The starting design is a 113-residue nanobody that sits against a MarR-type helix-turn-helix protein from an Acidobacteriota bacterium, with all three CDRs on the target and most of the contact along its C-terminal helix.

Target: MPDHERDLVSGVIQLANLLTRRLAPIFERAKVTPQQWSILAALEDSESSMTLAGLARKLMVSKQNMTGMIARLEQLGLAERNEDPKDLRSSRVQLTRRGRALVEKLRPLYEDWCGKLGHDVPEREIAALTRTVDRLISELEQG

Starting binder: QVQLVESGGGLVQPGRSLRLSCAASGYEVDFSYNAWYRQAPGKQRELVASITRFSSLEYADSVKGRFTISRDNGKNTVYLQMNSLKPEDTAVYYCNVGVEKYWGQGTQVTVSS

Numbering runs sequentially along each chain, without an antibody scheme. Every structure and every change in binding described here is a computational prediction, unconfirmed by measurement.

In CDR1, Y27 hydrogen-bonds to target S138 and Y33 lies against R131, while E28 and F31 reach a second patch at target R57 and K58. CDR2 brings R53 to target D134, F54 to T130 and E58 to R131. In CDR3, V99 rests on target D134 and R135, and E100 pairs with R135. Each step edits the best binder so far, the incumbent.

The first step is Y27G/S32E/R53T. Binder Y27 has its bond to target S138, and S32 just grazes D134. Binder R53 forms salt bridges with D134 and E141, hydrogen-bonds to S138, makes a backbone hydrogen bond with D134, and lies against M60 and I137. Predicted binding after these edits is reduced, and the variant cannot be placed reliably. Losing two long side chains could explain that, as could putting an acid beside D134, but the effects cannot be separated.

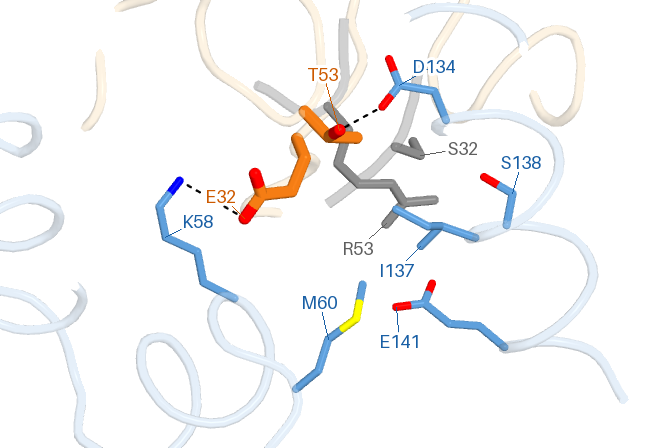
R53T and S32E near target D134, I137, S138 and E141, with old side chains gray, new ones orange and target residues blue. These views use one predicted model apiece and draw its polar contacts as dashes; the text follows the consensus of the predictions, so the two can differ.

Next, R53L alone replaces that same well-connected arginine. With it in place, the binder is predicted to underperform the incumbent, and no convincing complex emerges. Leucine could cover target I137 but cannot pair with D134 or E141, and the starting design may depend on those salt bridges.

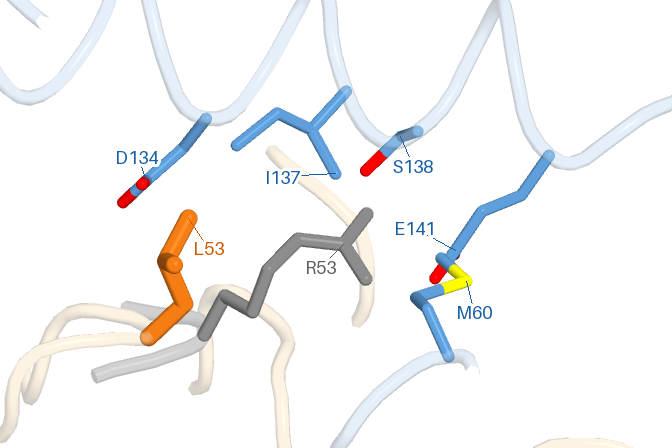
R53L beside target M60, D134, I137 and E141.

Y33E exchanges the CDR1 ring lying against target R131 for an acid. The edit compromises predicted affinity and leaves the binding mode uncertain. A glutamate near an arginine sounds attractive, but the ring probably offers a broad surface that a carboxylate cannot, and the target's acidic D134 is also close.

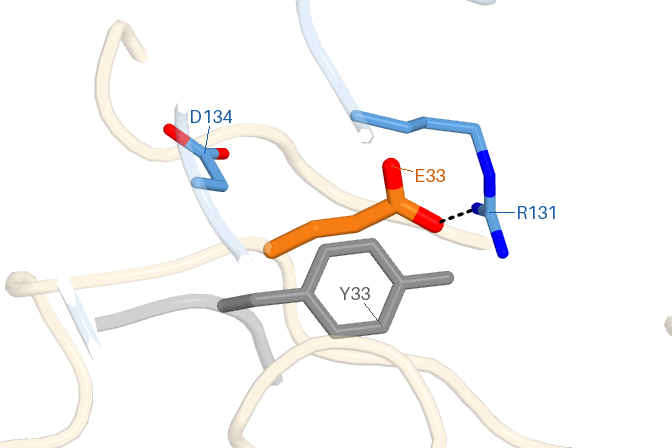
Y33E with target R131 and D134.

T52F enlarges a CDR2 residue that only brushes target T130 and D134. This variant is predicted to bind better and becomes the incumbent. The new ring covers target A127, T130 and R131, plausibly filling space that threonine leaves open along the helix. Elsewhere, binder F54 leaves T130, and binder D30 gains a salt bridge to target K58.

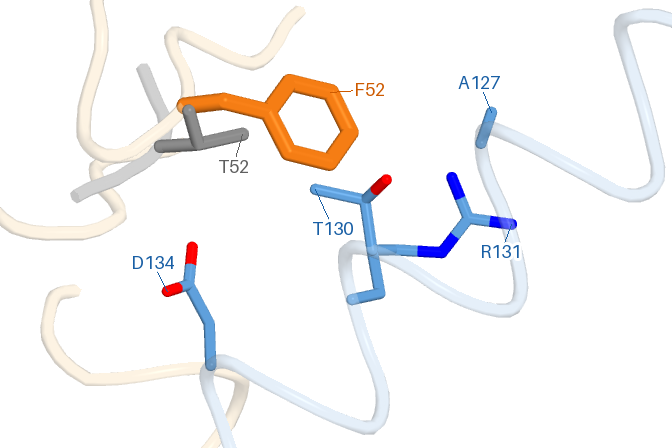
T52F among target A127, T130, R131 and D134.

On this incumbent, R53 pairs with target D134 and touches I137, while G98 in CDR3 has no consistent partner. R53N/G98L yields a much looser binder by prediction, with no dependable placement. Asparagine gives up both the charge and the greasy length of arginine, and leucine may crowd CDR3; either could be responsible.

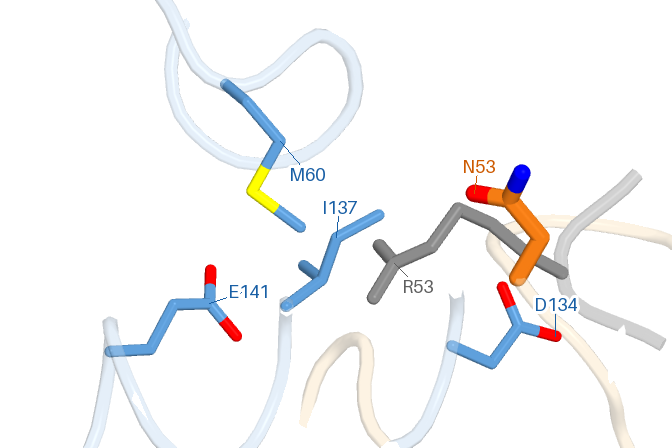
R53N near target M60, D134, I137 and E141.

E100D shortens the CDR3 acid that pairs with target R135. The modelled interaction keeps about the strength of the incumbent's, and the edit is not adopted. Aspartate still forms the salt bridge, and binder R53 picks up some packing against D134. The flexible target arginine can presumably meet an acid of either length.

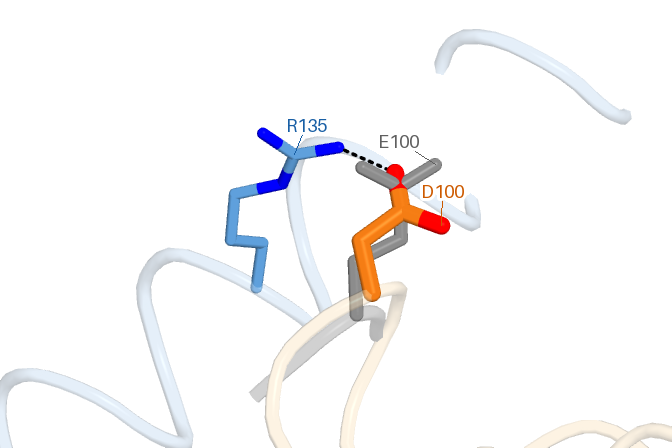
E100D opposite target R135.

R53L/G98N again changes the arginine at target D134 and I137 together with the uncommitted CDR3 glycine. Predicted binding improves, and this becomes the incumbent. L53 nestles against D134 and I137 and makes a backbone hydrogen bond with D134, while N98 hydrogen-bonds to target E139. The whole binder shifts: Y27 now reaches target Q142 and the G143 backbone, E28 gains a backbone hydrogen bond with Q142, V99 leaves D134, and E100 loses R135. The same leucine fared worse in the starting design, so its value seems to depend on F52, N98 or the new seating. Neither edit can take the credit alone.

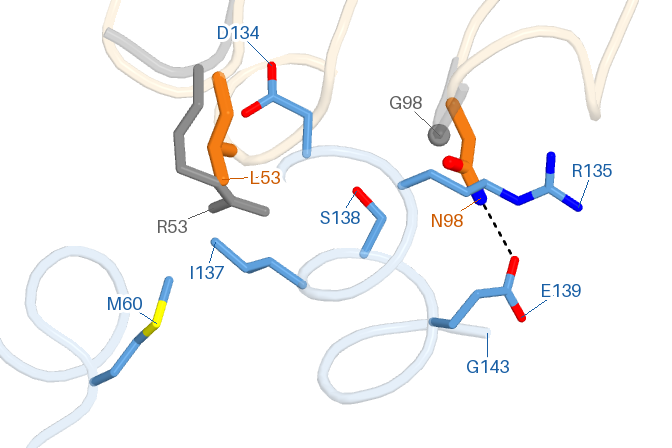
R53L and G98N along target D134, R135, I137, S138 and E139.

In the shifted complex, binder F54 rests on target I137. With F54M in place, the binder is predicted to fall far below the incumbent, and its position on the target is unresolved. Methionine is still hydrophobic, so this design may need the ring's shape or rigidity, though there is no trustworthy complex to check.

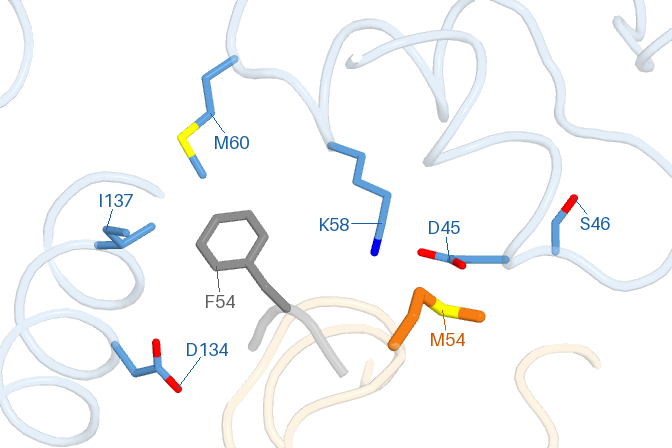
F54M, overlaid on the earlier design's pose, with target K58, M60, D134 and I137.

F54K puts a charged side chain in place of the same ring on target I137. This edit severely compromises predicted affinity, again without a credible complex. Taken with the methionine, it suggests that this incumbent tolerates a flexible chain at 54 poorly, whether charged or not.

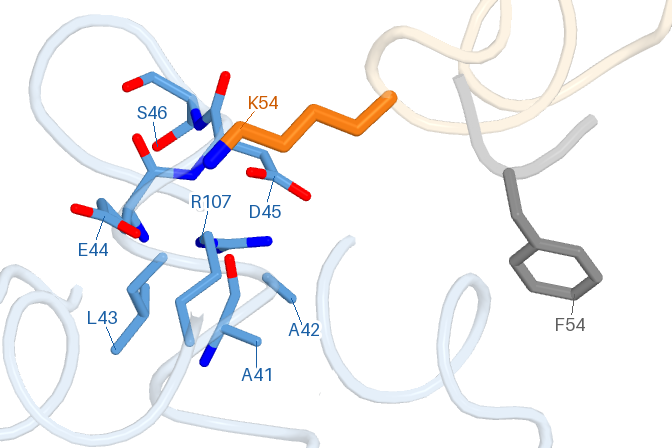
F54K, overlaid on the earlier design's pose, with target E44, D45, S46 and R107.

E58D shortens the CDR2 acid that forms a salt bridge with target R131. The variant is expected to bind about as well, and the incumbent stays. D58 has no lasting contact with the target, so the bridge apparently adds little, as is common for ion pairs exposed to water.

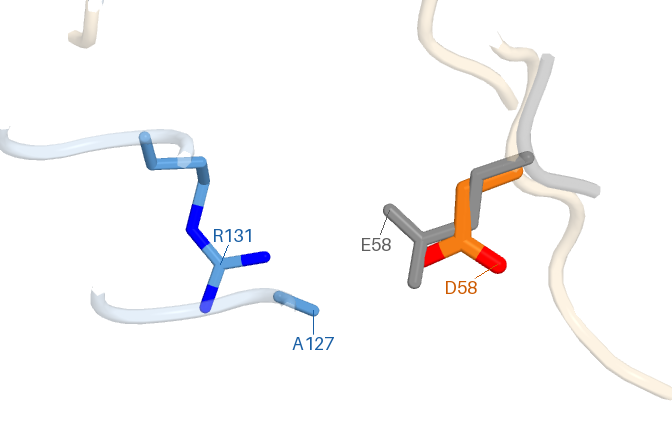
E58D near target A127 and R131.

Y27W/S55G/E100D touches all three CDRs. Binder Y27 lies against target Q142 and hydrogen-bonds to the G143 backbone, whereas S55 and E100 have no regular partners. Together the edits yield a tighter predicted binder, the new incumbent. W27 gives up the hydrogen bond but spreads across target S138, Q142 and G143; G55 and D100 remain uninvolved. The larger ring capping the end of the helix is the visible change, but glycine could also alter how CDR2 turns, and no variant isolates the cause.

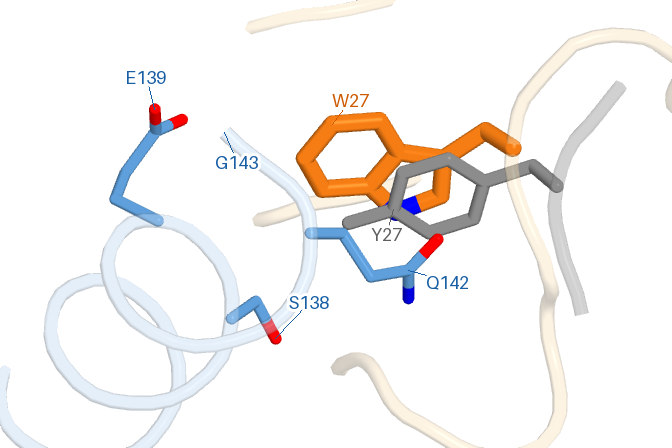
Y27W at target S138, E139, Q142 and G143.

F54K now returns on this incumbent, where F54 still rests on target I137. The modelled interaction gains strength, and the lysine is carried forward. K54 makes no persistent target contact, so the contacts do not explain the gain. The earlier, opposite result came before Y27W/S55G/E100D. Perhaps the neighbouring glycine lets the loop accommodate lysine, or W27 makes the ring at 54 dispensable.

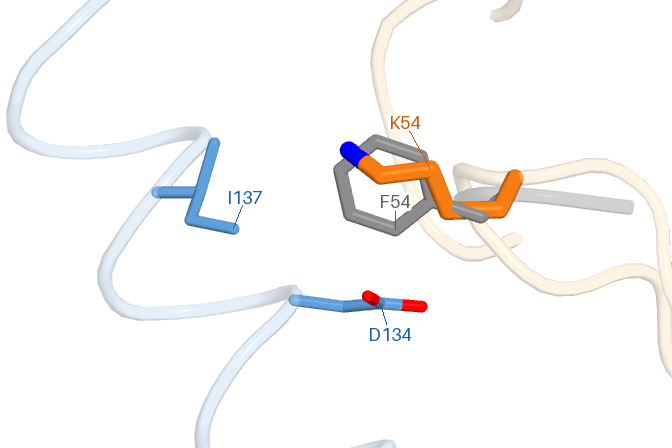
F54K near target D134 and I137.

Y33S/V99N makes two packing residues small and polar. Binder Y33 lies on target R131, and V99 sits against R131 and R135, with a backbone hydrogen bond to R135. Predicted binding after the pair is reduced. S33 touches and hydrogen-bonds to D134, N99 keeps valine's contacts and adds a bond to the R131 backbone, and binder F52 regains target A127. The extra hydrogen bonds probably fail to repay the lost nonpolar cover on the arginines, though the loss cannot be assigned to one edit.

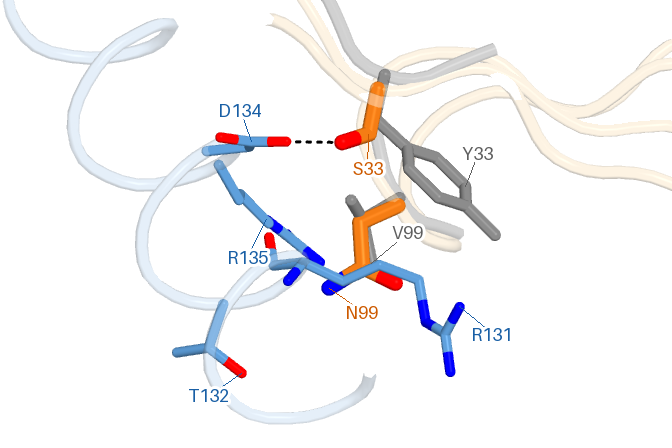
V99N and Y33S around target R131, T132, D134 and R135.

E58L removes the charge from the binder's salt bridge with target R131. The variant is predicted to roughly match the incumbent and is not kept. Leucine finds no stable contact, which agrees with the aspartate result: this ion pair seems dispensable.

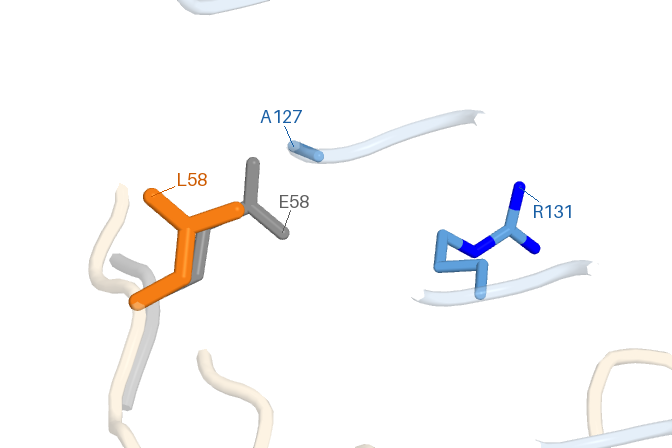
E58L near target A127 and R131.

V99I adds one methylene to the CDR3 residue against target R131 and R135. The edit lowers predicted affinity. Isoleucine keeps the same packing partners and the backbone bond to R135, so the contacts offer no explanation. The site may simply be a close fit for valine.

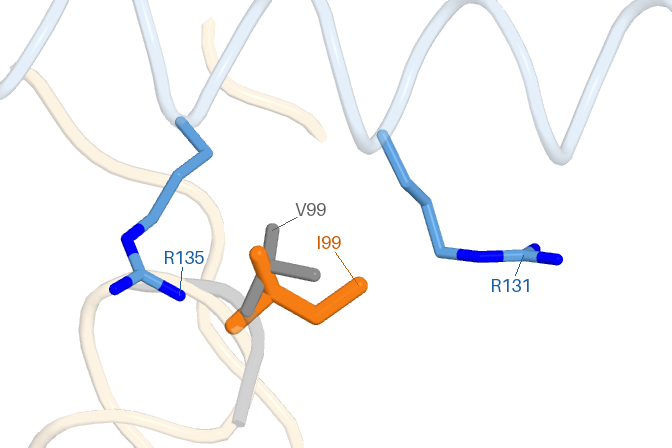
V99I with target R131 and R135.

Y33K/F52D/N98H replaces the ring on target R131, the ring on T130 and R131, and the asparagine bonded to E139. The variant is predicted to be far less able to bind, and it cannot be positioned with any certainty. Stripping both aromatics from R131 and bringing a lysine near its positive charge is a plausible cause, although the histidine may contribute.

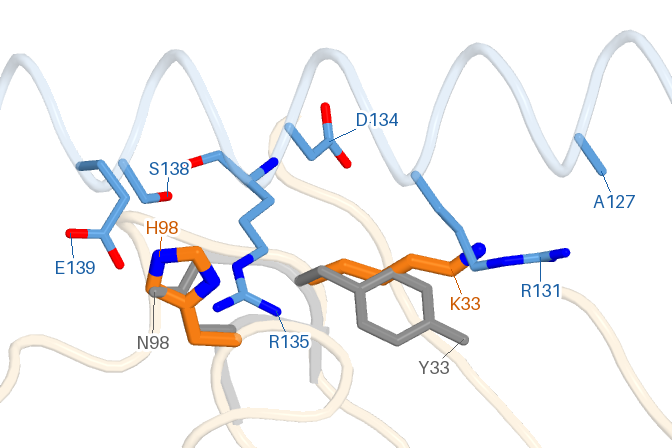
N98H and Y33K, overlaid on the earlier design's pose, with target R131, D134, R135 and E139.

The best design overall is therefore the incumbent from the second F54K step, carrying Y27W/T52F/R53L/F54K/S55G/G98N/E100D. It is predicted to bind far better than the start, and its modelled interface is well defined.

Final binder: QVQLVESGGGLVQPGRSLRLSCAASGWEVDFSYNAWYRQAPGKQRELVASIFLKGSLEYADSVKGRFTISRDNGKNTVYLQMNSLKPEDTAVYYCNVNVDKYWGQGTQVTVSS

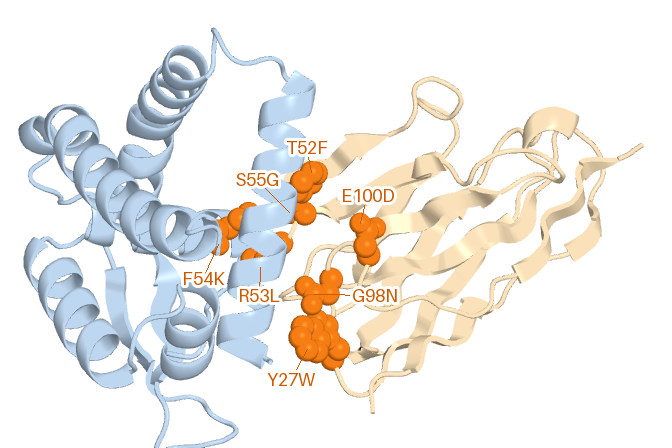
The whole final complex, with the target pale blue, the binder pale orange and side chains that differ from the start as orange spheres.

What the predictions favor is close, largely nonpolar cover along the target's helix from T130 to its end at G143. Around target T130 and R131, that means aromatic rings at binder 33 and 52, with valine at 99 against R131 and R135. Leucine at 53 suits D134 and I137 in the shifted complex with F52 and N98 present, and a large ring at 27 covers S138, Q142 and G143. Polar contacts complete the fit: binder N98 and K101 engage target E139, E28 pairs with R57, and E28, F31, L53 and V99 take part in backbone hydrogen bonds.

The predictions argue against trading the rings at 33 and 52 for charged or small polar residues, and against enlarging V99. They are largely indifferent to the salt bridge from 58 and to the length of the acid at 100. Positions 53 and 54 need to be judged in context, since leucine at one and lysine at the other are each disfavored in one background and favored in another.